# A nanobody against a RelE/ParE family toxin

The binder covers a surface formed by the target's N-terminal strand, a neighbouring helix and part of a later strand, where hydrophobic side chains lie beside arginines. The target is a type II toxin-antitoxin system RelE/ParE family toxin from Hyphomicrobiales, and the binder is a 114-residue nanobody (VHH).

Target sequence: MRRVLLTAAAQADIEEALDWYKERAPAVVPRFREALQVAVARIAENSKQFPILSHQTRRVLLRRFPYIVIFRETRDRAYIVAVFHASRDIRKFH

Starting binder: QVQLVESGGGLVQAGGSLRLSCAASGSILSDYDTGWYRQAPGKQRELVAAILLFGVKSYADSVKGRFTLSRDNAKNTVYLQMNSLKPEDTAVYYCNVEKGRQYWGQGTQVTVSS

Folding the sequences together gives this model.
Amino acid sequence: MRRVLLTAAAQADIEEALDWYKERAPAVVPRFREALQVAVARIAENSKQFPILSHQTRRVLLRRFPYIVIFRETRDRAYIVAVFHASRDIRKFH
Amino acid sequence: QVQLVESGGGLVQAGGSLRLSCAASGSILSDYDTGWYRQAPGKQRELVAAILLFGVKSYADSVKGRFTLSRDNAKNTVYLQMNSLKPEDTAVYYCNVEKGRQYWGQGTQVTVSS
Repeated sequence: MRRVLLTAAAQADIEEALDWYKERAPAVVPRFREALQVAVARIAENSKQFPILSHQTRRVLLRRFPYIVIFRETRDRAYIVAVFHASRDIRKFH
Repeated sequence: QVQLVESGGGLVQAGGSLRLSCAASGSILSDYDTGWYRQAPGKQRELVAAILLFGVKSYADSVKGRFTLSRDNAKNTVYLQMNSLKPEDTAVYYCNVEKGRQYWGQGTQVTVSS
């Protein structure tokens, strides 16, 4: 298992996503937080299950949300480095 | 500045239980990521249980189902309930908190006899 941490950039990404939902669909905010919790748990337990994005990073698609979590890992830690809306990122990864 | 004191270690028979405590002073524990590590003689320190981002609790496979984390914010204390203890659980157990910087307790010995 690994400890899961946020970079400052990833924290800002999450805050931006939460603010977007707070304005447009505030009832969704708890479900978005829950999707993040599930992603954190899965990364902590088995980060290797997620596909490699590049040499140093892996990606997780949030369940039921069009957001991708990007993380980098060491032996004992995983660092979430970005959280992007999937429509912006799918074209970059093909 | 955070000071951590572990307690609750000791000698116990295999199959027994212990509850470890990590009491903090100098800062509020709920503001930190908290982890329990253990180190057996001649082995590397390993993470066995943690309270992660968004309050997610996670456990190493070797302790899952046997160890349970809890936090008492009024007492500024994190607990590790260890059930169904095995000789392989024998180690010094360390509390660790992290917010930018890491803070460690001095550790508490757990010895499980067969």

Numbering runs sequentially along each chain, with no antibody scheme. All structures are computed, and each effect on binding is a judgement drawn from the modelled interface, not a measurement. Every step is made on, and compared with, the reference: the best design so far.

## 1. L53I

In CDR2, L53 rests against target V4, L5, L6 and V40. Isoleucine here is predicted to improve binding, and the variant becomes the reference. I53 keeps these contacts except L5, while binder F54 trades packing against target Q37 for I14. The β-branched side chain may help seat the loop on the hydrophobic patch.

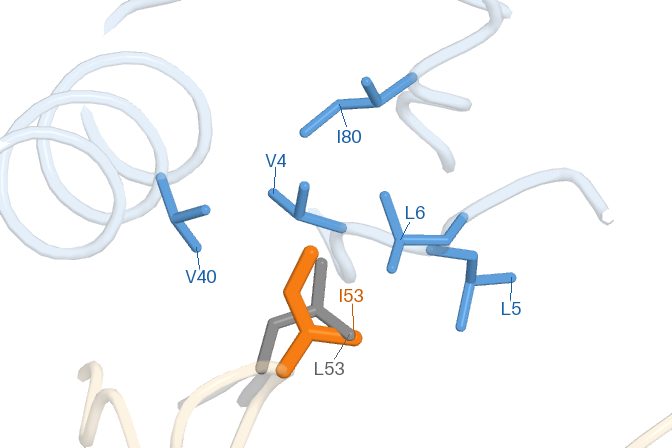
L53I with target V4, L5, L6, V40 and I80, showing the old side chain in gray, the new one in orange and target residues in blue. Dashes in these pictures mark polar contacts in a single prediction; the discussion ignores those that don't recur across predictions.

## 2. G35E+Q102D

G35 in CDR1 grazes target R3, and Q102 in CDR3 grazes target R77. Predicted affinity is much lower, so the reference stands. The variant cannot be placed reliably on the target. Although acids should complement arginines, glutamate may not fit where glycine sits.

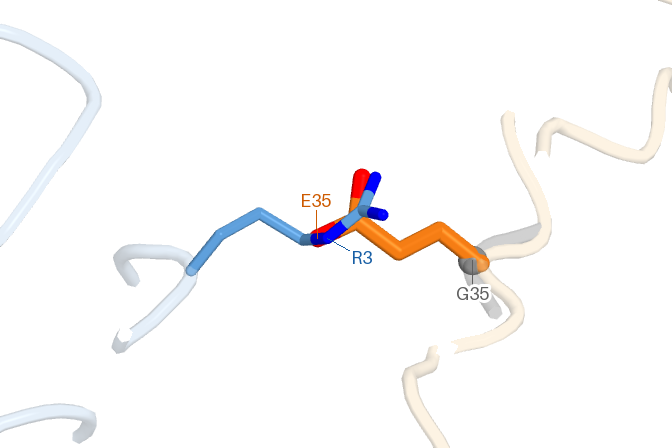
G35E beside target R3, overlaid on the reference pose.

## 3. G35N+E98K

G35 lies at the edge of target R3, while E98 in CDR3 leans on target R77 and forms a salt bridge with it. The modelled interaction gets far weaker, and no dependable binding mode emerges. Lysine probably faces repulsion from the arginines, and asparagine may add crowding at position 35.

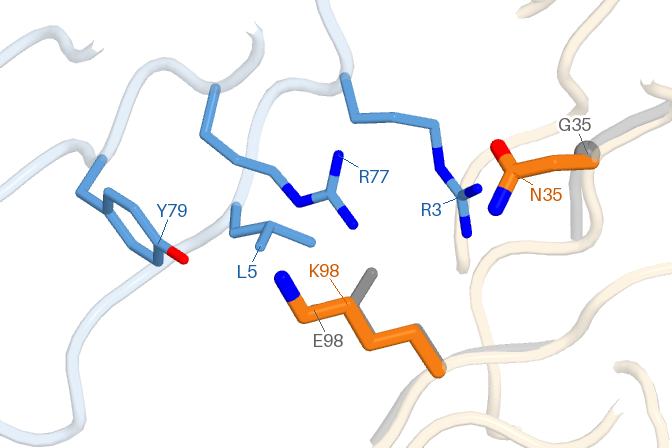
E98K and G35N with target R3, L5, R77 and Y79, overlaid on the reference pose.

## 4. D33S+L52F+S58T+N96I

D33 in CDR1 makes a salt bridge and a backbone hydrogen bond with target R3 and touches L5. In CDR2, L52 meets target R3 and V40, and S58 skims target M1 and A44. N96 in CDR3 hydrogen-bonds to target R3.

The variant is expected to be a much weaker binder, and its placement is uncertain. Loss of polar partners for target R3 is a plausible cause, as is extra bulk at binder position 52.

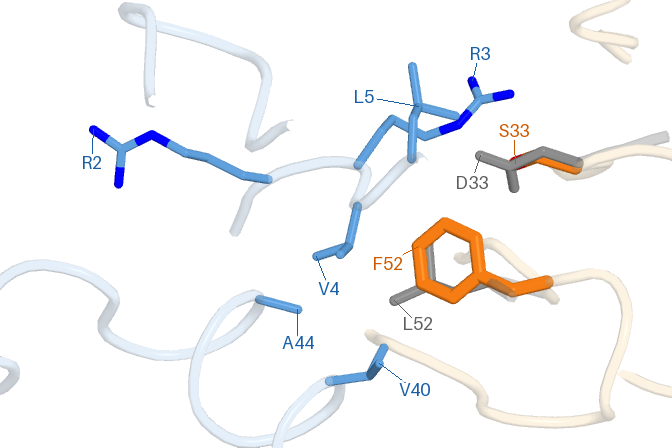
L52F and D33S with target R2, R3, V4, L5, V40 and A44, overlaid on the reference pose.

## 5. D33S+F54G

D33 engages target R3 and L5. F54 in CDR2 sits among target L6, I14, L36 and V40, with a backbone hydrogen bond to Q37. The pair is predicted to impair binding severely, leaving no well-defined complex. Removing the aromatic ring likely uncovers the hydrophobic patch, though serine may contribute too.

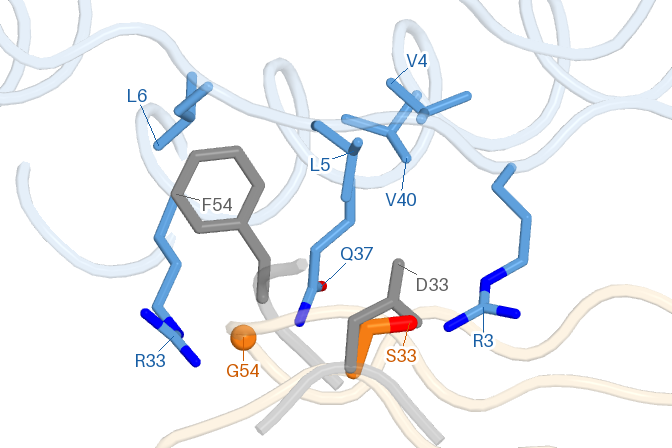
F54G and D33S with target R3 to L6, R33, Q37 and V40, overlaid on the reference pose.

## 6. G35Q

G35, in marginal contact with target R3, changes alone. Predicted affinity is far lower, and the new contacts cannot be assigned. This substitution is enough for the drop, which suggests that position 35 has little room for a side chain or depends on glycine's backbone freedom.

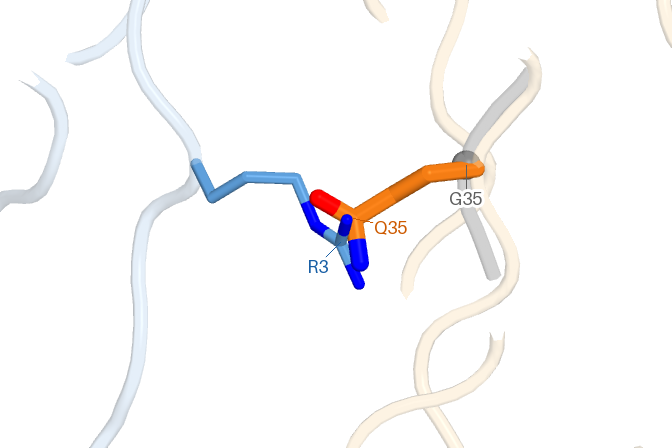
G35Q beside target R3, overlaid on the reference pose.

## 7. D33V+Q102E

D33 pairs with target R3 and touches L5, whereas Q102 only just reaches target R77. The modelled interaction gets stronger, and both substitutions join L53I in the reference.

V33 gives up the salt bridge but keeps the backbone hydrogen bond to target R3 and the contact with L5. E102 forms salt bridges with target R3 and R77. Binder E98 gains contact with target L5, and framework Y37 loses its hydrogen bond to target R3. An acid may be better placed at 102, where it reaches both arginines, but neither substitution is tested alone.

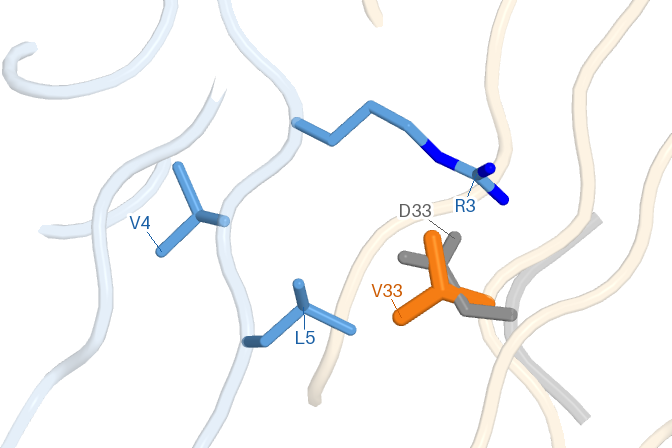
D33V with target R3, V4 and L5.

## 8. V56A+S58E+N96T+V97I

In CDR2, V56 lies against target Q37, V40 and A41, and S58 against target M1. In CDR3, N96 hydrogen-bonds to target R3, which binder V97 brushes. This combination is expected to be a far weaker binder and has no trustworthy docked position. Alanine may cover too little of the helix, and threonine may not reach the arginine.

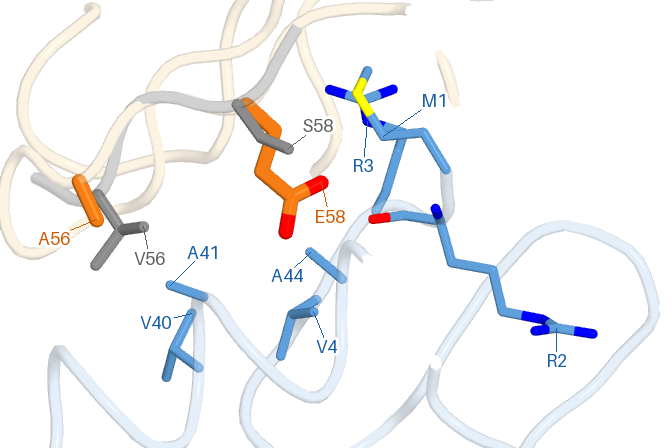
V56A and S58E with target M1 to V4, V40, A41 and A44, overlaid on the reference pose.

## 9. G35P+V56L+Y59N+N96Q

G35 borders target R3, the hydrogen-bond partner of binder N96. V56 covers target Q37, V40 and A41, and Y59 in CDR2 skims target M1. Predicted affinity is much lower, with the binding geometry unresolved. Proline may distort the strand at position 35, and the longer side chains at 56 and 96 may fit poorly.

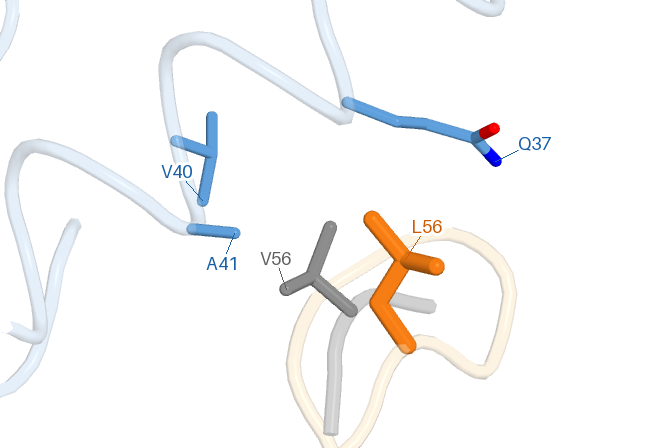
V56L with target Q37, V40 and A41, overlaid on the reference pose.

## 10. S58Y+E102Y

S58 touches target M1, and E102 pairs with target R3 and R77. With tyrosine at both positions, the modelled interaction gets much weaker. No convincing complex forms. Tyrosine cannot supply the charge at 102, a likely cost, and its ring may be too large at 58.

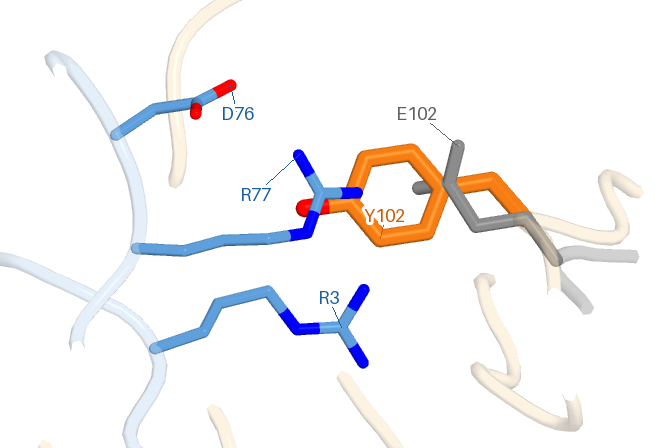
E102Y with target R3, D76 and R77, overlaid on the reference pose.

## 11. V33E+L52Y+I53F+Y59I

V33 contacts target R3 and L5, and L52 meets target R3, V4 and V40. I53 spans target V4 to L6 and V40, while Y59 grazes target M1. The set is predicted to impair binding greatly.

E33 keeps the backbone bond to target R3 but moves from L5 to L6. Y52 hydrogen-bonds to the backbone of target V4, F53 lies against target L6, Q11, I14 and E15, and I59 stays peripheral. Binder F54 leaves target V40 and switches its backbone bond from target Q37 to R33. The larger rings appear to push CDR2 out of its seat, and the new contacts do not seem to compensate.

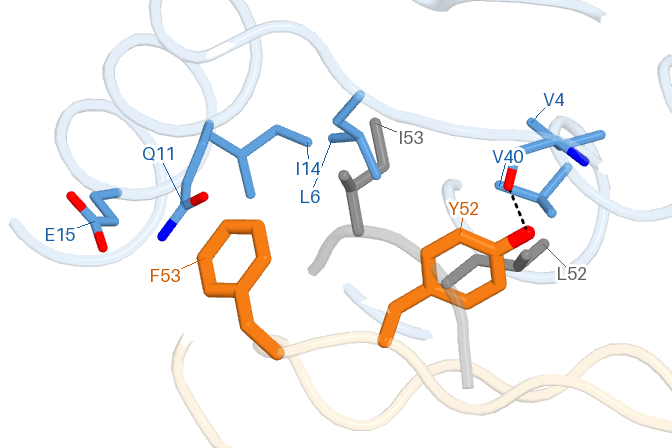
I53F and L52Y with target V4, L6, Q11, I14, E15 and V40, with the reference binder laid onto the new pose.

## 12. T34Y+S58K+Y59I+N96S

T34 in CDR1 brushes target R3, to which binder N96 hydrogen-bonds. S58 and, more faintly, Y59 touch target M1. The variant is expected to be a much weaker binder, and its contacts are too uncertain to describe. Serine may be too short to hold target R3, and tyrosine at 34 could disturb the nanobody's own packing.

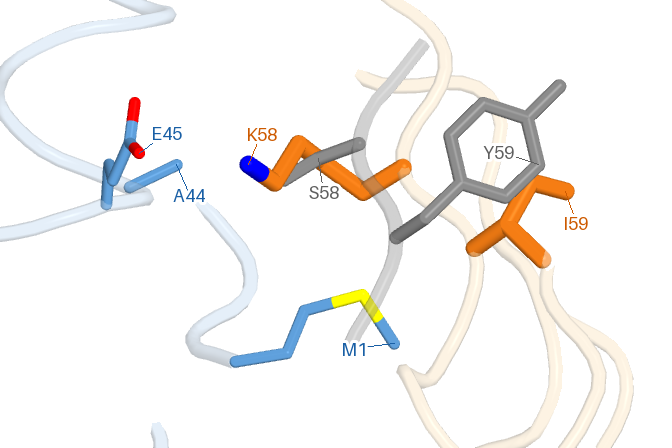
S58K and Y59I with target M1, A44 and E45.

## 13. L52I+S58V

L52 rests on target R3, V4 and V40, and S58 on target M1. Predicted affinity is far lower. Both new residues keep the same partners, and binder Y37 gains contact with target R3, so the contacts do not explain the loss. Side-chain shape may matter at either position.

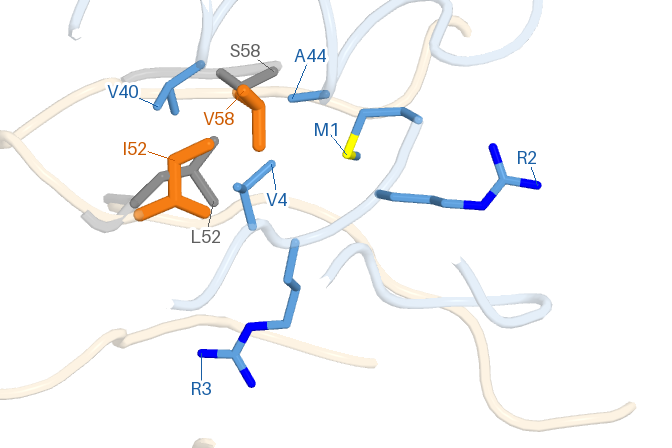
L52I and S58V with target M1 to V4, V40 and A44.

## 14. G35L+E98Q

G35 borders target R3. E98 forms salt bridges with target R3 and R77 and lies against L5 and R77. The modelled interaction gets far weaker, with no settled orientation. Glutamine keeps roughly the shape of glutamate but lacks its charge, and leucine may crowd position 35. Either could account for the result.

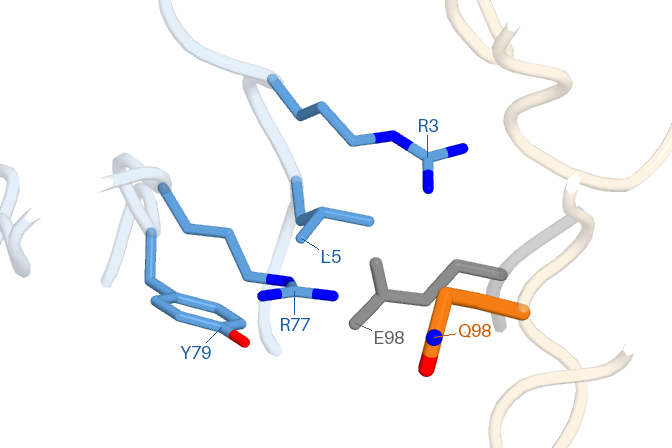
E98Q with target R3, L5, R77 and Y79, overlaid on the reference pose.

## 15. E98Y

E98, which pairs with target R3 and R77 and touches L5, is now the only residue changed. Tyrosine is predicted to impair binding sharply, and the binder cannot be positioned with confidence. Together with the lysine and glutamine variants, this points to a need for negative charge here.

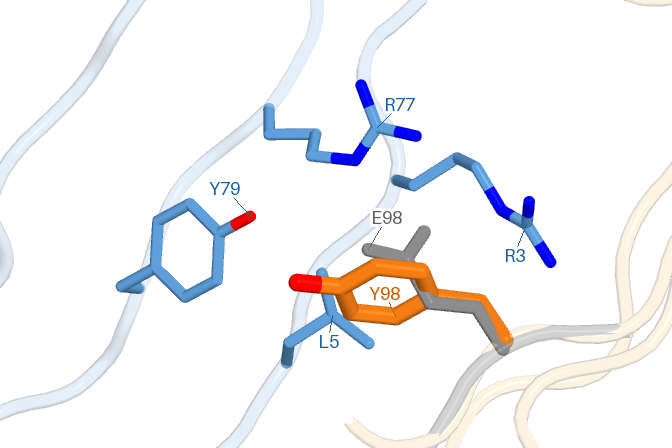
E98Y with target R3, L5, R77 and Y79, overlaid on the reference pose.

## 16. F54G

F54 nestles among target L6, I14, L36 and V40 and makes a backbone hydrogen bond with Q37. The glycine variant is expected to be a far weaker binder, with no clear placement. The ring probably anchors CDR2, and glycine may also loosen the loop. This substitution alone could therefore explain step 5.

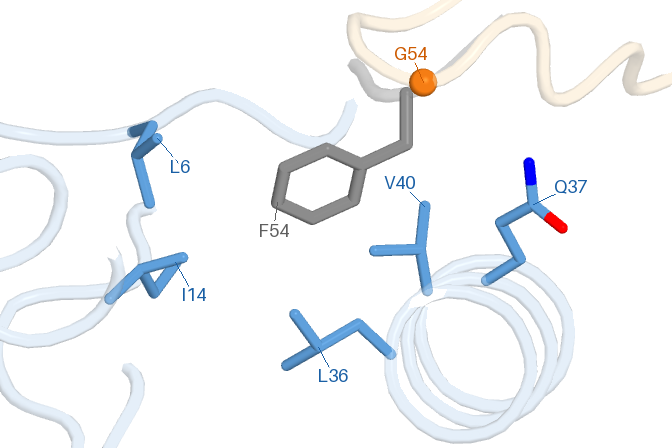
F54G with target L6, I14, L36, Q37 and V40, overlaid on the reference pose.

## 17. T34V+I53V+S58K+Y59R

T34 skims target R3, and I53 covers target V4 to L6 and V40. S58 touches target M1, which binder Y59 only grazes. Predicted affinity is much lower.

V34 has no lasting target contact, V53 loses target L6, K58 reaches target M1 and A44, and R59 remains marginal. In the framework, Y37 regains its hydrogen bond to target R3, while K64 loses its salt bridge with target E45. Thinner packing at 53 and added bulk or positive charge at 58 and 59 are possible causes.

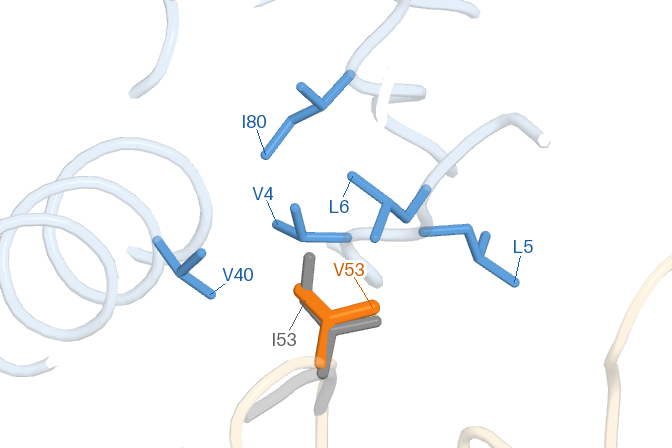
I53V with target V4, L5, L6, V40 and I80.

## 18. I28K+T34V+S58A+R101T

I28 in CDR1 and R101 in CDR3 make no consistent contact with the target. T34 brushes target R3, and S58 touches target M1. The set is predicted to improve binding, and all four substitutions enter the reference.

A58 still meets target M1, V34 still brushes target R3, and K28 and T101 remain off the interface, so the contacts leave the gain unexplained. A small nonpolar side chain may suit the methionine, but no substitution can be credited individually.

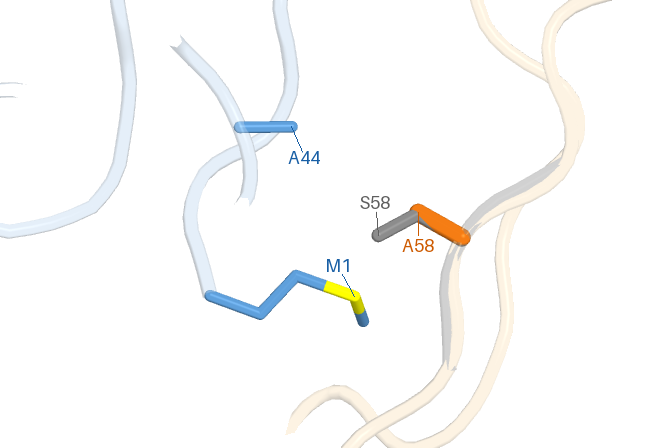
S58A with target M1 and A44.

## The resulting design

The best design overall comes from step 18 and carries I28K+D33V+T34V+L53I+S58A+R101T+Q102E. It is expected to be a much stronger binder than the starting nanobody, and its interface is predicted with moderate confidence.

Final binder: QVQLVESGGGLVQAGGSLRLSCAASGSKLSDYVVGWYRQAPGKQRELVAAILIFGVKAYADSVKGRFTLSRDNAKNTVYLQMNSLKPEDTAVYYCNVEKGTEYWGQGTQVTVSS

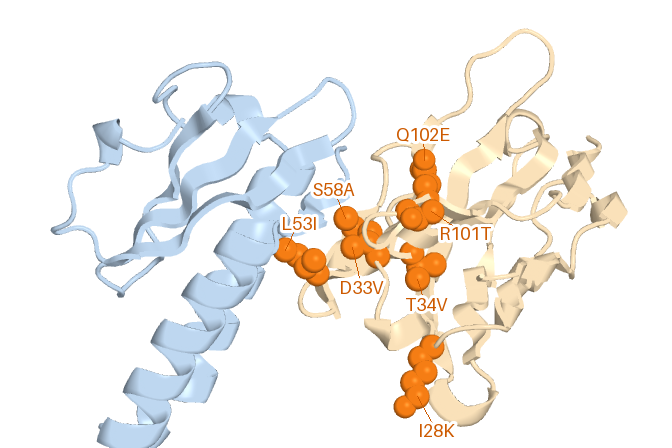
The whole final complex, with the target in pale blue, the binder in pale orange and side chains that differ from the start as orange spheres.

## What this target wants from a binder

The predictions favor a closely fitted hydrophobic CDR2 over target V4, L6, I14, L36 and V40. That means phenylalanine at binder position 54 and isoleucine at 53, both supported by single substitutions, flanked by L52 and V56.

They also favor acidic CDR3 side chains, E98 and E102, facing target R3 and R77. Binder N96 adds a hydrogen bond to target R3, and binder V33 combines a backbone hydrogen bond to that arginine with nonpolar contact on target L5. Small residues fare best at 35, as glycine, and at 58, as alanine or serine beside target M1.

The clearest things to avoid in these models are replacing binder G35, removing the ring of F54 and losing the charge of E98. Variants that replace L52 or N96, or enlarge position 58, also have much lower predicted affinity, although those substitutions always come with others.